Nanobody design against ribosome maturation factor RimM

The target was ribosome maturation factor RimM from Gammaproteobacteria.

Target sequence: MSAEEYLSVGQISGVFGIKGWVKVFSYTDPRENILAYSPWCLRKNDQIREFKVLAGRRQGAAVVAELEDLDDRDAAMALMGSEILIRRQQLPEPADGEYYWTDLIGLRVVNQAAMELGVVDHLLETGANDVVVVSDGQQERLIPFLMGQTILKVDTEKGCILVDWDADF

Starting nanobody, numbered sequentially along the chain: QVQLVETGGGLVQPGGSLKLSCAASGSHFNNYKYGWYRQAPGKQRELVATMNVLYKIYSEDSVKGRFTISRDNAKNTVYLQMNSLKPEDTAVYYCNAVNVFRREGAYWGQGTQVTVSS

Here is the predicted structure of the unmutated complex.
């Protein structure tokens, strides 16, 4: 039973209703993203039990979920305090042209004139698109993350992003 | 939430070796991508090596074959083994962590000085 194989995404914090639904405290942002990581491996007292997530939704400040083979309140109560784990391999590989935003942090950003614009410090989520915040230690540049427009190539092996962006912007 | 403390820096002769440690405190060590960065005086902070949550490693070309990032999940610690050190490796070395499930920005340590000189 190796901690290396699991990621912690939440904790069972309560029961919901009489049909075995559970309340969860989610560590994901947004909170309901935890529902996309089926199956859950629930750890309690050094024992792990695997449950398929059948349904769920945000319920006020909490998330509620229906788990396979969990259909009565007493069974759900027995899971109180369980850590909600997923296996590392449950994280999907991005499609071509898509990137985990965490894989962009720290990449060097260069433009078509081979000018170094800085390093990706973080991303801002907007209503229309993500924006990469690029810092050179003196100023920040906000570059929209638009593949094929402002972002010409992301080279994770060379650790750089090629952009169509003037250094003076 | 995680706090990072780097140790293992120091003065070393060219060709020497150092092993940097980044102790992470807080919860959910496994949920983070970890990286090592360095900054020499008057220069931009630059990426040295990273390891994501799937254990995929990136290393900057100038350090490939010489520097190795690793982690010990039982000790909540990330390492940078630095071999064949050169004067141009002189810098403050920083560890960072980025949560894979939350967009809360990067966490940074305070840095540890590595000086390579005769």

All structures, gains, losses and ties described here were computed, not measured.

The first mutant changed leucine 54 to phenylalanine and lysine 56 to arginine in the binder's CDR2, and it ranked better than the starting design. Leu54 had rested against target Arg88 and Leu91, whereas the broader ring reached Leu91, Glu93, Pro94 and Tyr100. Arg56 formed a salt bridge with target Glu93, where lysine had found no steady partner. Either change could have helped, and the mutant became the parent sequence.

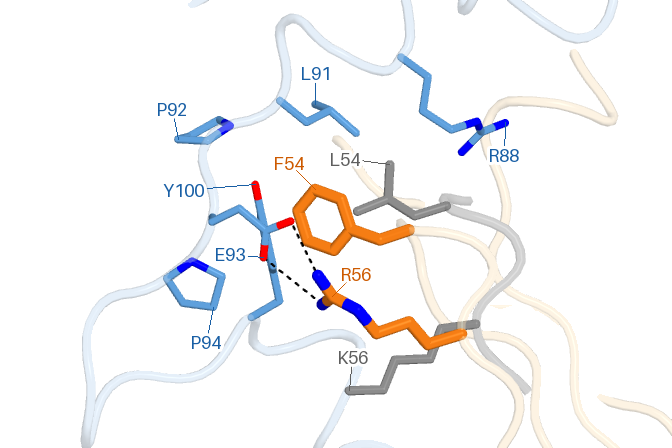
Leucine 54 to phenylalanine and lysine 56 to arginine near target Leu91, Glu93 and Tyr100, with old side chains gray, new ones orange and target residues blue. The close-ups each come from a single predicted structure, whose polar contacts are dashed; the description keeps to bonds found in a majority of the models.

Changing phenylalanine 101 to glycine and glycine 105 to phenylalanine, both in CDR3, gave a mutant that ranked far worse, with no reliable placement on the target. Phe101 had nestled among target Leu7, Val9, Thr28, Tyr37, Ile86 and Leu91 while its backbone hydrogen-bonded to that of Asp29. Glycine would leave this largely hydrophobic pocket empty, although new bulk at binder position 105, which had only grazed target His122, may also have hurt.

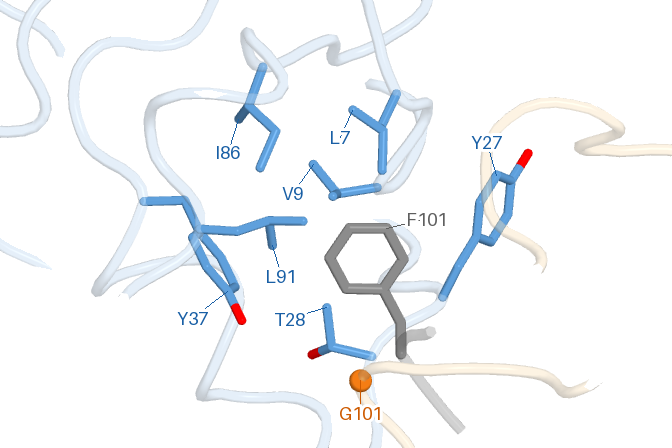
Phenylalanine 101 to glycine, overlaid on the parent pose, with target Leu7, Val9, Tyr37 and Leu91.

The next mutant combined lysine 33 to arginine in CDR1 with valine 98 to isoleucine and arginine 103 to alanine in CDR3. It outperformed the parent sequence in silico and replaced it. Arg33 gave up the lysine's salt bridge to target Asp103 but hydrogen-bonded to the backbone of Ile105 as well as Thr102, as suits a group with several donors. The larger Ile98 added target Trp101 to its contacts with Thr102 and Ile105. Ala103 still touched Trp101, though the salt bridge to target Asp130 was gone. Elsewhere, binder His28 and Asn52 gained hydrogen bonds to target Ser8 and Asp103, respectively.

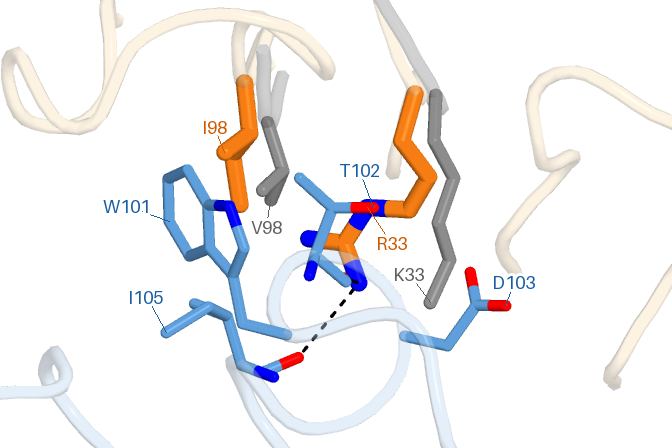
Lysine 33 to arginine and valine 98 to isoleucine beside target Trp101, Thr102, Asp103 and Ile105.

With phenylalanine 54 to valine, tyrosine 55 to threonine and phenylalanine 101 to arginine, the binder was predicted to bind far more weakly and had no dependable pose. Tyr55 had hydrogen-bonded to target Glu5 and Arg88. Shortening both CDR2 residues probably cost contact, and arginine brought a charge to the hydrophobic site of Phe101.

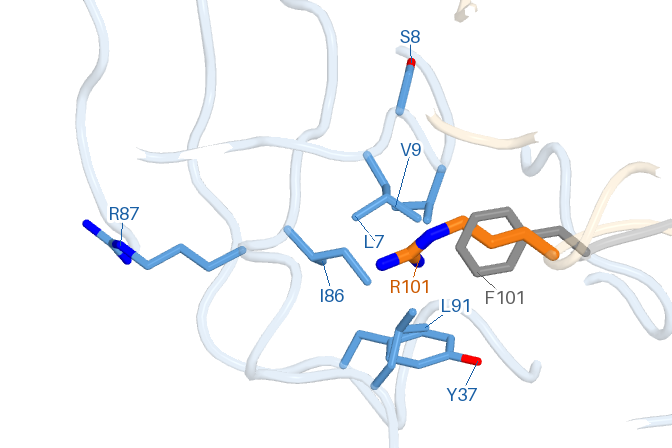
Phenylalanine 101 to arginine, superposed on the parent pose, with target Leu7, Val9, Ile86 and Leu91.

Arginine 33 to lysine together with tyrosine 58 to glutamate also ranked far worse, and the complex could not be modelled with confidence. Tyr58 in CDR2 had lain against target Lys158 and Gly159. Since lysine at binder position 33 had been compatible with a pose earlier, suspicion fell more on replacing this ring with an acid.

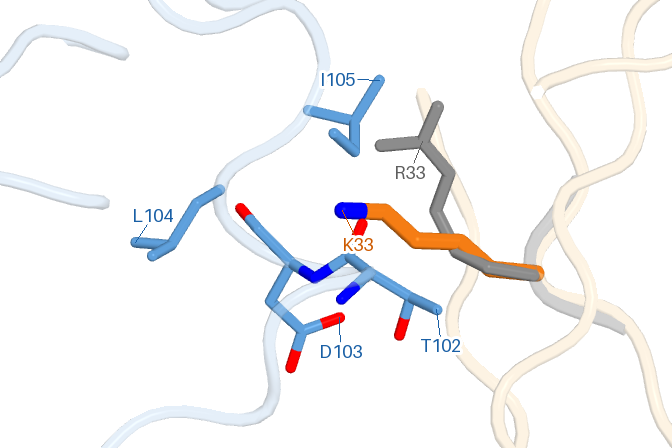
Arginine 33 to lysine, placed on the parent pose, beside target Thr102, Asp103 and Ile105.

A mutant carrying arginine 33 to histidine, tyrosine 55 to leucine and arginine 102 to threonine underperformed in silico. The shorter His33 touched target Thr102 but made neither of the arginine's backbone hydrogen bonds. Leu55, lacking a hydroxyl, kept only packing against target Arg88. In CDR3, Thr102 met target Asp29 instead of Tyr27 and Thr28. Binder Asn52 also lost target Asp103, and new polar contacts from the framework and Tyr58 apparently did not compensate.

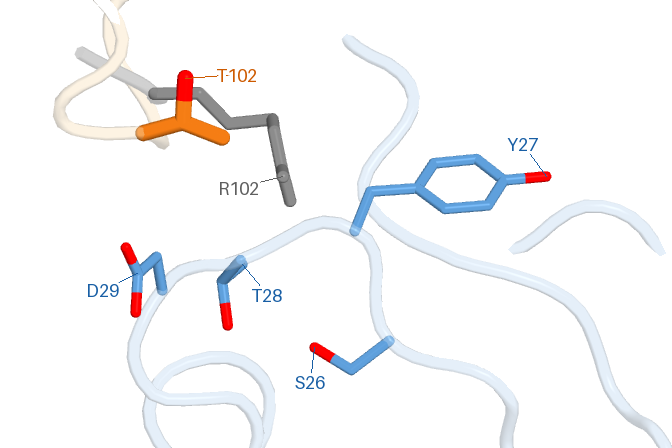
Arginine 102 to threonine beside target Tyr27, Thr28 and Asp29.

Phenylalanine 54 to methionine, paired with asparagine 99 to leucine, ranked far worse and yielded no trustworthy pose. A flexible chain may have covered target Leu91 and Tyr100 less well than the ring. Asn99 in CDR3 had only brushed target Trp101 and Thr102, so any role it had might have been in shaping the loop.

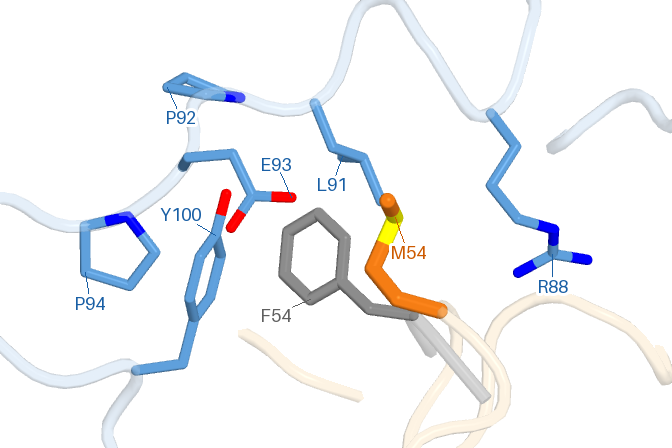
Phenylalanine 54 to methionine, overlaid on the parent pose, with target Leu91, Glu93 and Tyr100.

Much weaker binding was predicted for histidine 28 to tyrosine with phenylalanine 101 to aspartate, which left the binding geometry uncertain. His28 in CDR1 had hydrogen-bonded to target Ser8 and leaned on Tyr27. The likelier problem was aspartate, since burying a carboxylate among target Leu7, Val9 and Leu91 would be costly.

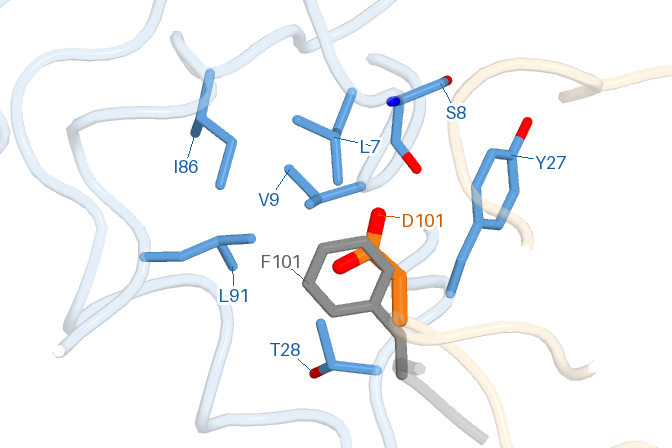
Phenylalanine 101 to aspartate, superposed on the parent pose, with target Leu7, Val9 and Leu91.

The mutant with phenylalanine 54 to serine and asparagine 99 to histidine ranked far worse, again without a credible pose. Small, polar serine could hardly replace the ring's packing on target Leu91 and Tyr100. However, binder Asn99 had once more changed alongside Phe54, so their effects could not be separated.

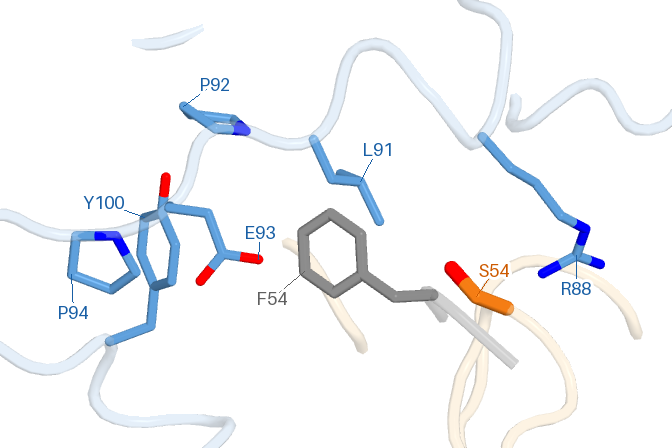
Phenylalanine 54 to serine near target Leu91, Glu93 and Tyr100.

Changing arginine 33 to lysine and arginine 56 to lysine produced a mutant that ranked worse. Lys33 kept the backbone hydrogen bonds to target Thr102 and Ile105, but Lys56 lost the salt bridge to Glu93, and binder Val100 slipped off target Tyr100. This suggested that arginine's longer reach mattered at position 56, and that Lys33 alone did not abolish the pose.

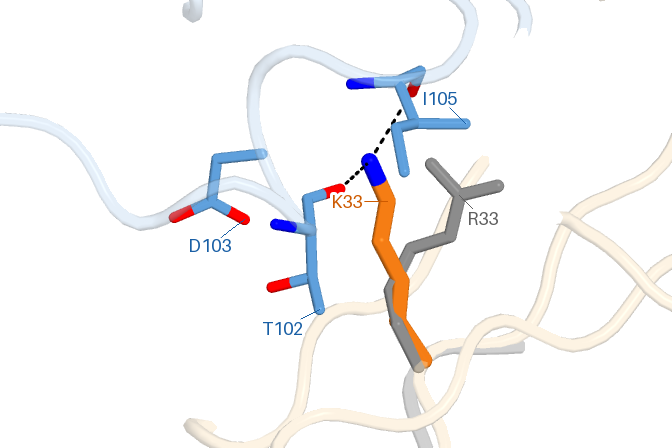
Arginine 33 to lysine beside target Thr102, Asp103 and Ile105.

Serine 59 to threonine and alanine 103 to threonine were together predicted to bind more tightly, and both entered the parent sequence. Binder Thr103 preserved the packing on target Trp101 and added a hydrogen bond to Asp29, a plausible source of the gain. Neither residue at CDR2 position 59 made steady contact with the target.

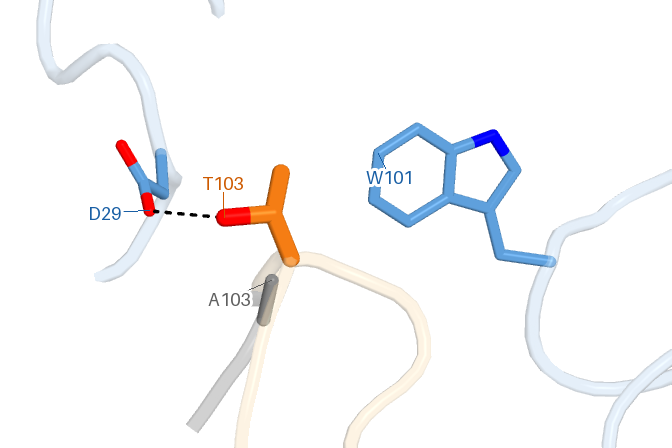
Alanine 103 to threonine with target Asp29 and Trp101.

Histidine 28 to tyrosine with glutamate 104 to arginine underperformed the parent sequence in silico. Tyr28 still touched target Ser8 but lost the histidine's contact with Tyr27, and binder Tyr58 lost target Lys158. In CDR3, Glu104 had had no steady partner, and Arg104 merely skimmed target Leu124, apparently offering little in return.

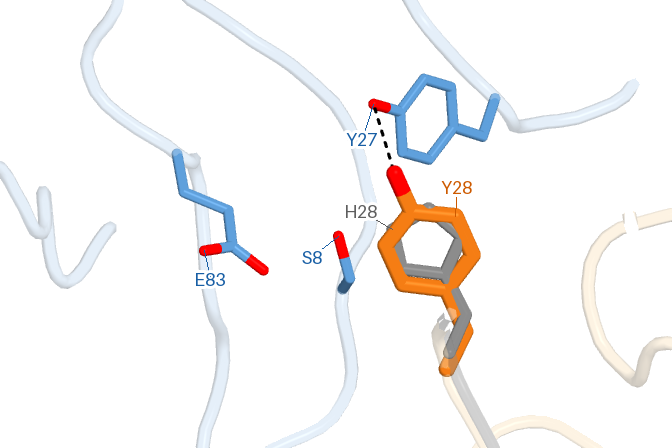
Histidine 28 to tyrosine near target Ser8 and Tyr27.

A mutant with asparagine 31 to tyrosine and threonine 103 to asparagine ranked far worse and could not be placed reliably. Asn31 in CDR1 had hydrogen-bonded to the backbone of target Ser8, where a bulky ring may not fit. The change at binder position 103 also put the contacts with target Asp29 and Trp101 at risk.

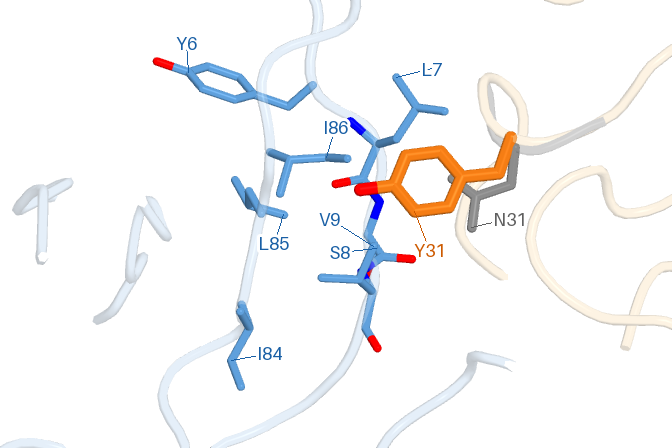
Asparagine 31 to tyrosine, overlaid on the parent pose, beside target Tyr6, Leu7, Ser8 and Val9.

Valine 53 to methionine plus phenylalanine 101 to serine was predicted to bind far more weakly, with no convincing pose. Val53 in CDR2 had touched target Leu91, which methionine might crowd. Serine could not be expected to fill the pocket that held Phe101, in line with the other replacements there.

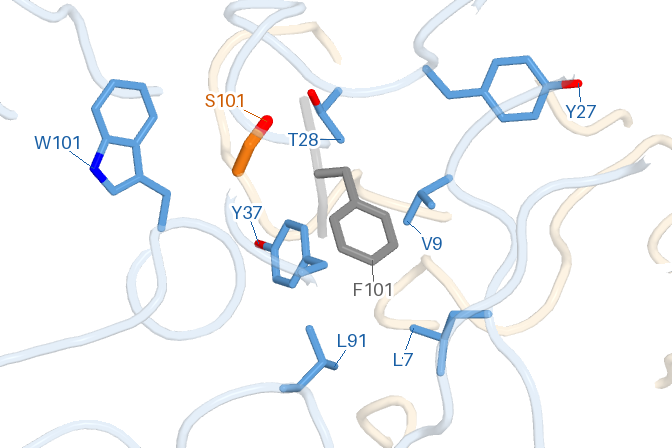
Phenylalanine 101 to serine, placed on the parent pose, with target Leu7, Val9, Tyr37 and Leu91.

Threonine 103 to alanine with glutamate 104 to arginine ranked better and became the parent sequence. Ala103 stayed against target Trp101 but gave up the hydrogen bond to Asp29. Arg104 now formed salt bridges with target Asp29 and Glu125, and binder Arg102 gained contact with Asp29. The same arginine had made no such bridges in the mutant with Tyr28 and Thr103, so its value seemed to depend on context, perhaps on alanine leaving Asp29 accessible.

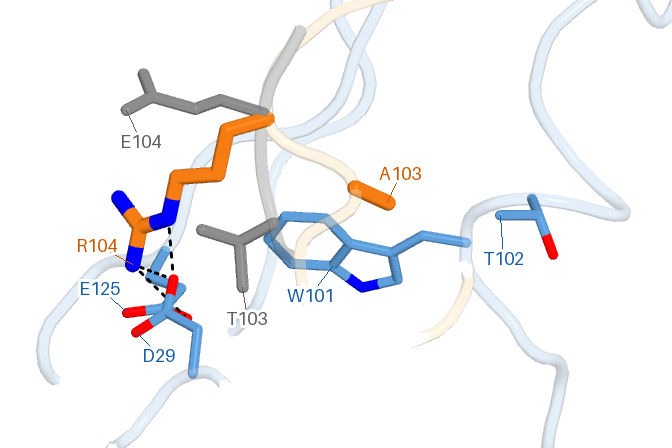
Threonine 103 to alanine and glutamate 104 to arginine with target Asp29, Trp101 and Glu125.

Arginine 33 to lysine combined with phenylalanine 54 to tyrosine ranked far worse and gave no dependable pose. Phe54 had sat against target Leu91, Pro92, Glu93 and Tyr100. Because Lys33 had been accommodated before, the added hydroxyl may have fitted poorly there, though the contacts did not explain so large a drop.

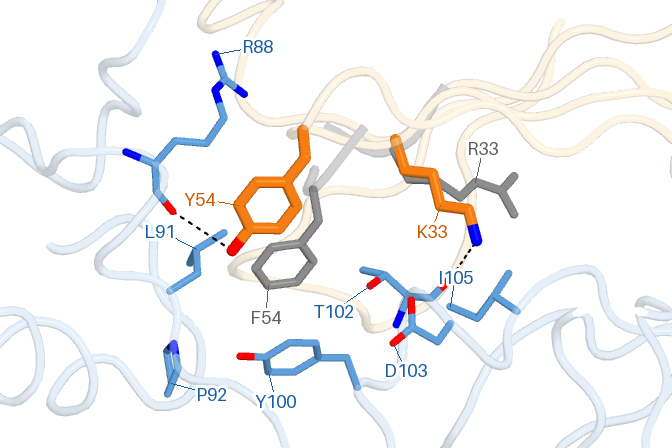
Phenylalanine 54 to tyrosine and arginine 33 to lysine, superposed on the parent pose, with target Leu91, Tyr100, Thr102 and Ile105.

The best design was the mutant that paired Ala103 with Arg104, also carrying Arg33, Phe54, Arg56, Thr59 and Ile98 from earlier changes. It ranked far better than the start, and its interface was predicted with confidence.

Final sequence: QVQLVETGGGLVQPGGSLKLSCAASGSHFNNYRYGWYRQAPGKQRELVATMNVFYRIYTEDSVKGRFTISRDNAKNTVYLQMNSLKPEDTAVYYCNAINVFRARGAYWGQGTQVTVSS

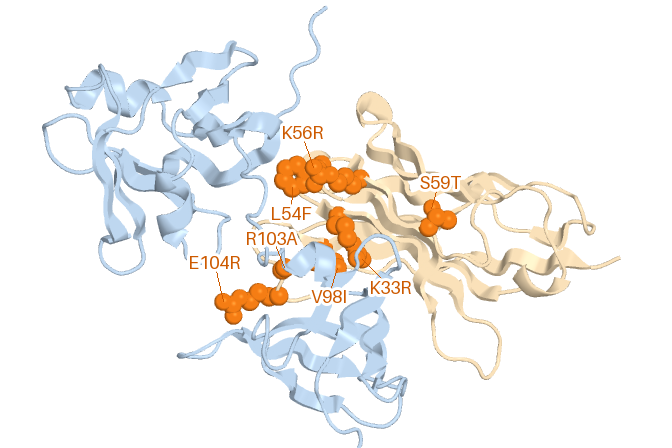
The final complex, with the target pale blue, the binder pale orange and side chains that differ from the start as orange spheres.

Overall, the predictions favored a binder with two aromatic anchors: Phe101 in the hydrophobic pocket around target Leu7, Val9, Tyr37 and Leu91, and Phe54 against target Leu91 and Tyr100. Around them, they favored Arg33 donating hydrogen bonds to the target's Thr102 and Ile105 backbone, with aliphatic Ile98 packed alongside. The target's acids were best met by Arg56 at Glu93 and Arg104 at Asp29 and Glu125, the latter with a small Ala103 beside it.

The predictions also supported keeping binder His28 and Asn31 as polar partners for target Ser8, Tyr55 hydrogen-bonded to Glu5, and Tyr58 against Lys158 and Gly159. They argued against small or charged residues at binder position 101, departures from phenylalanine at 54, and tyrosine at 28 or 31. Every mutant carried several changes, so these preferences remain inferences about individual positions.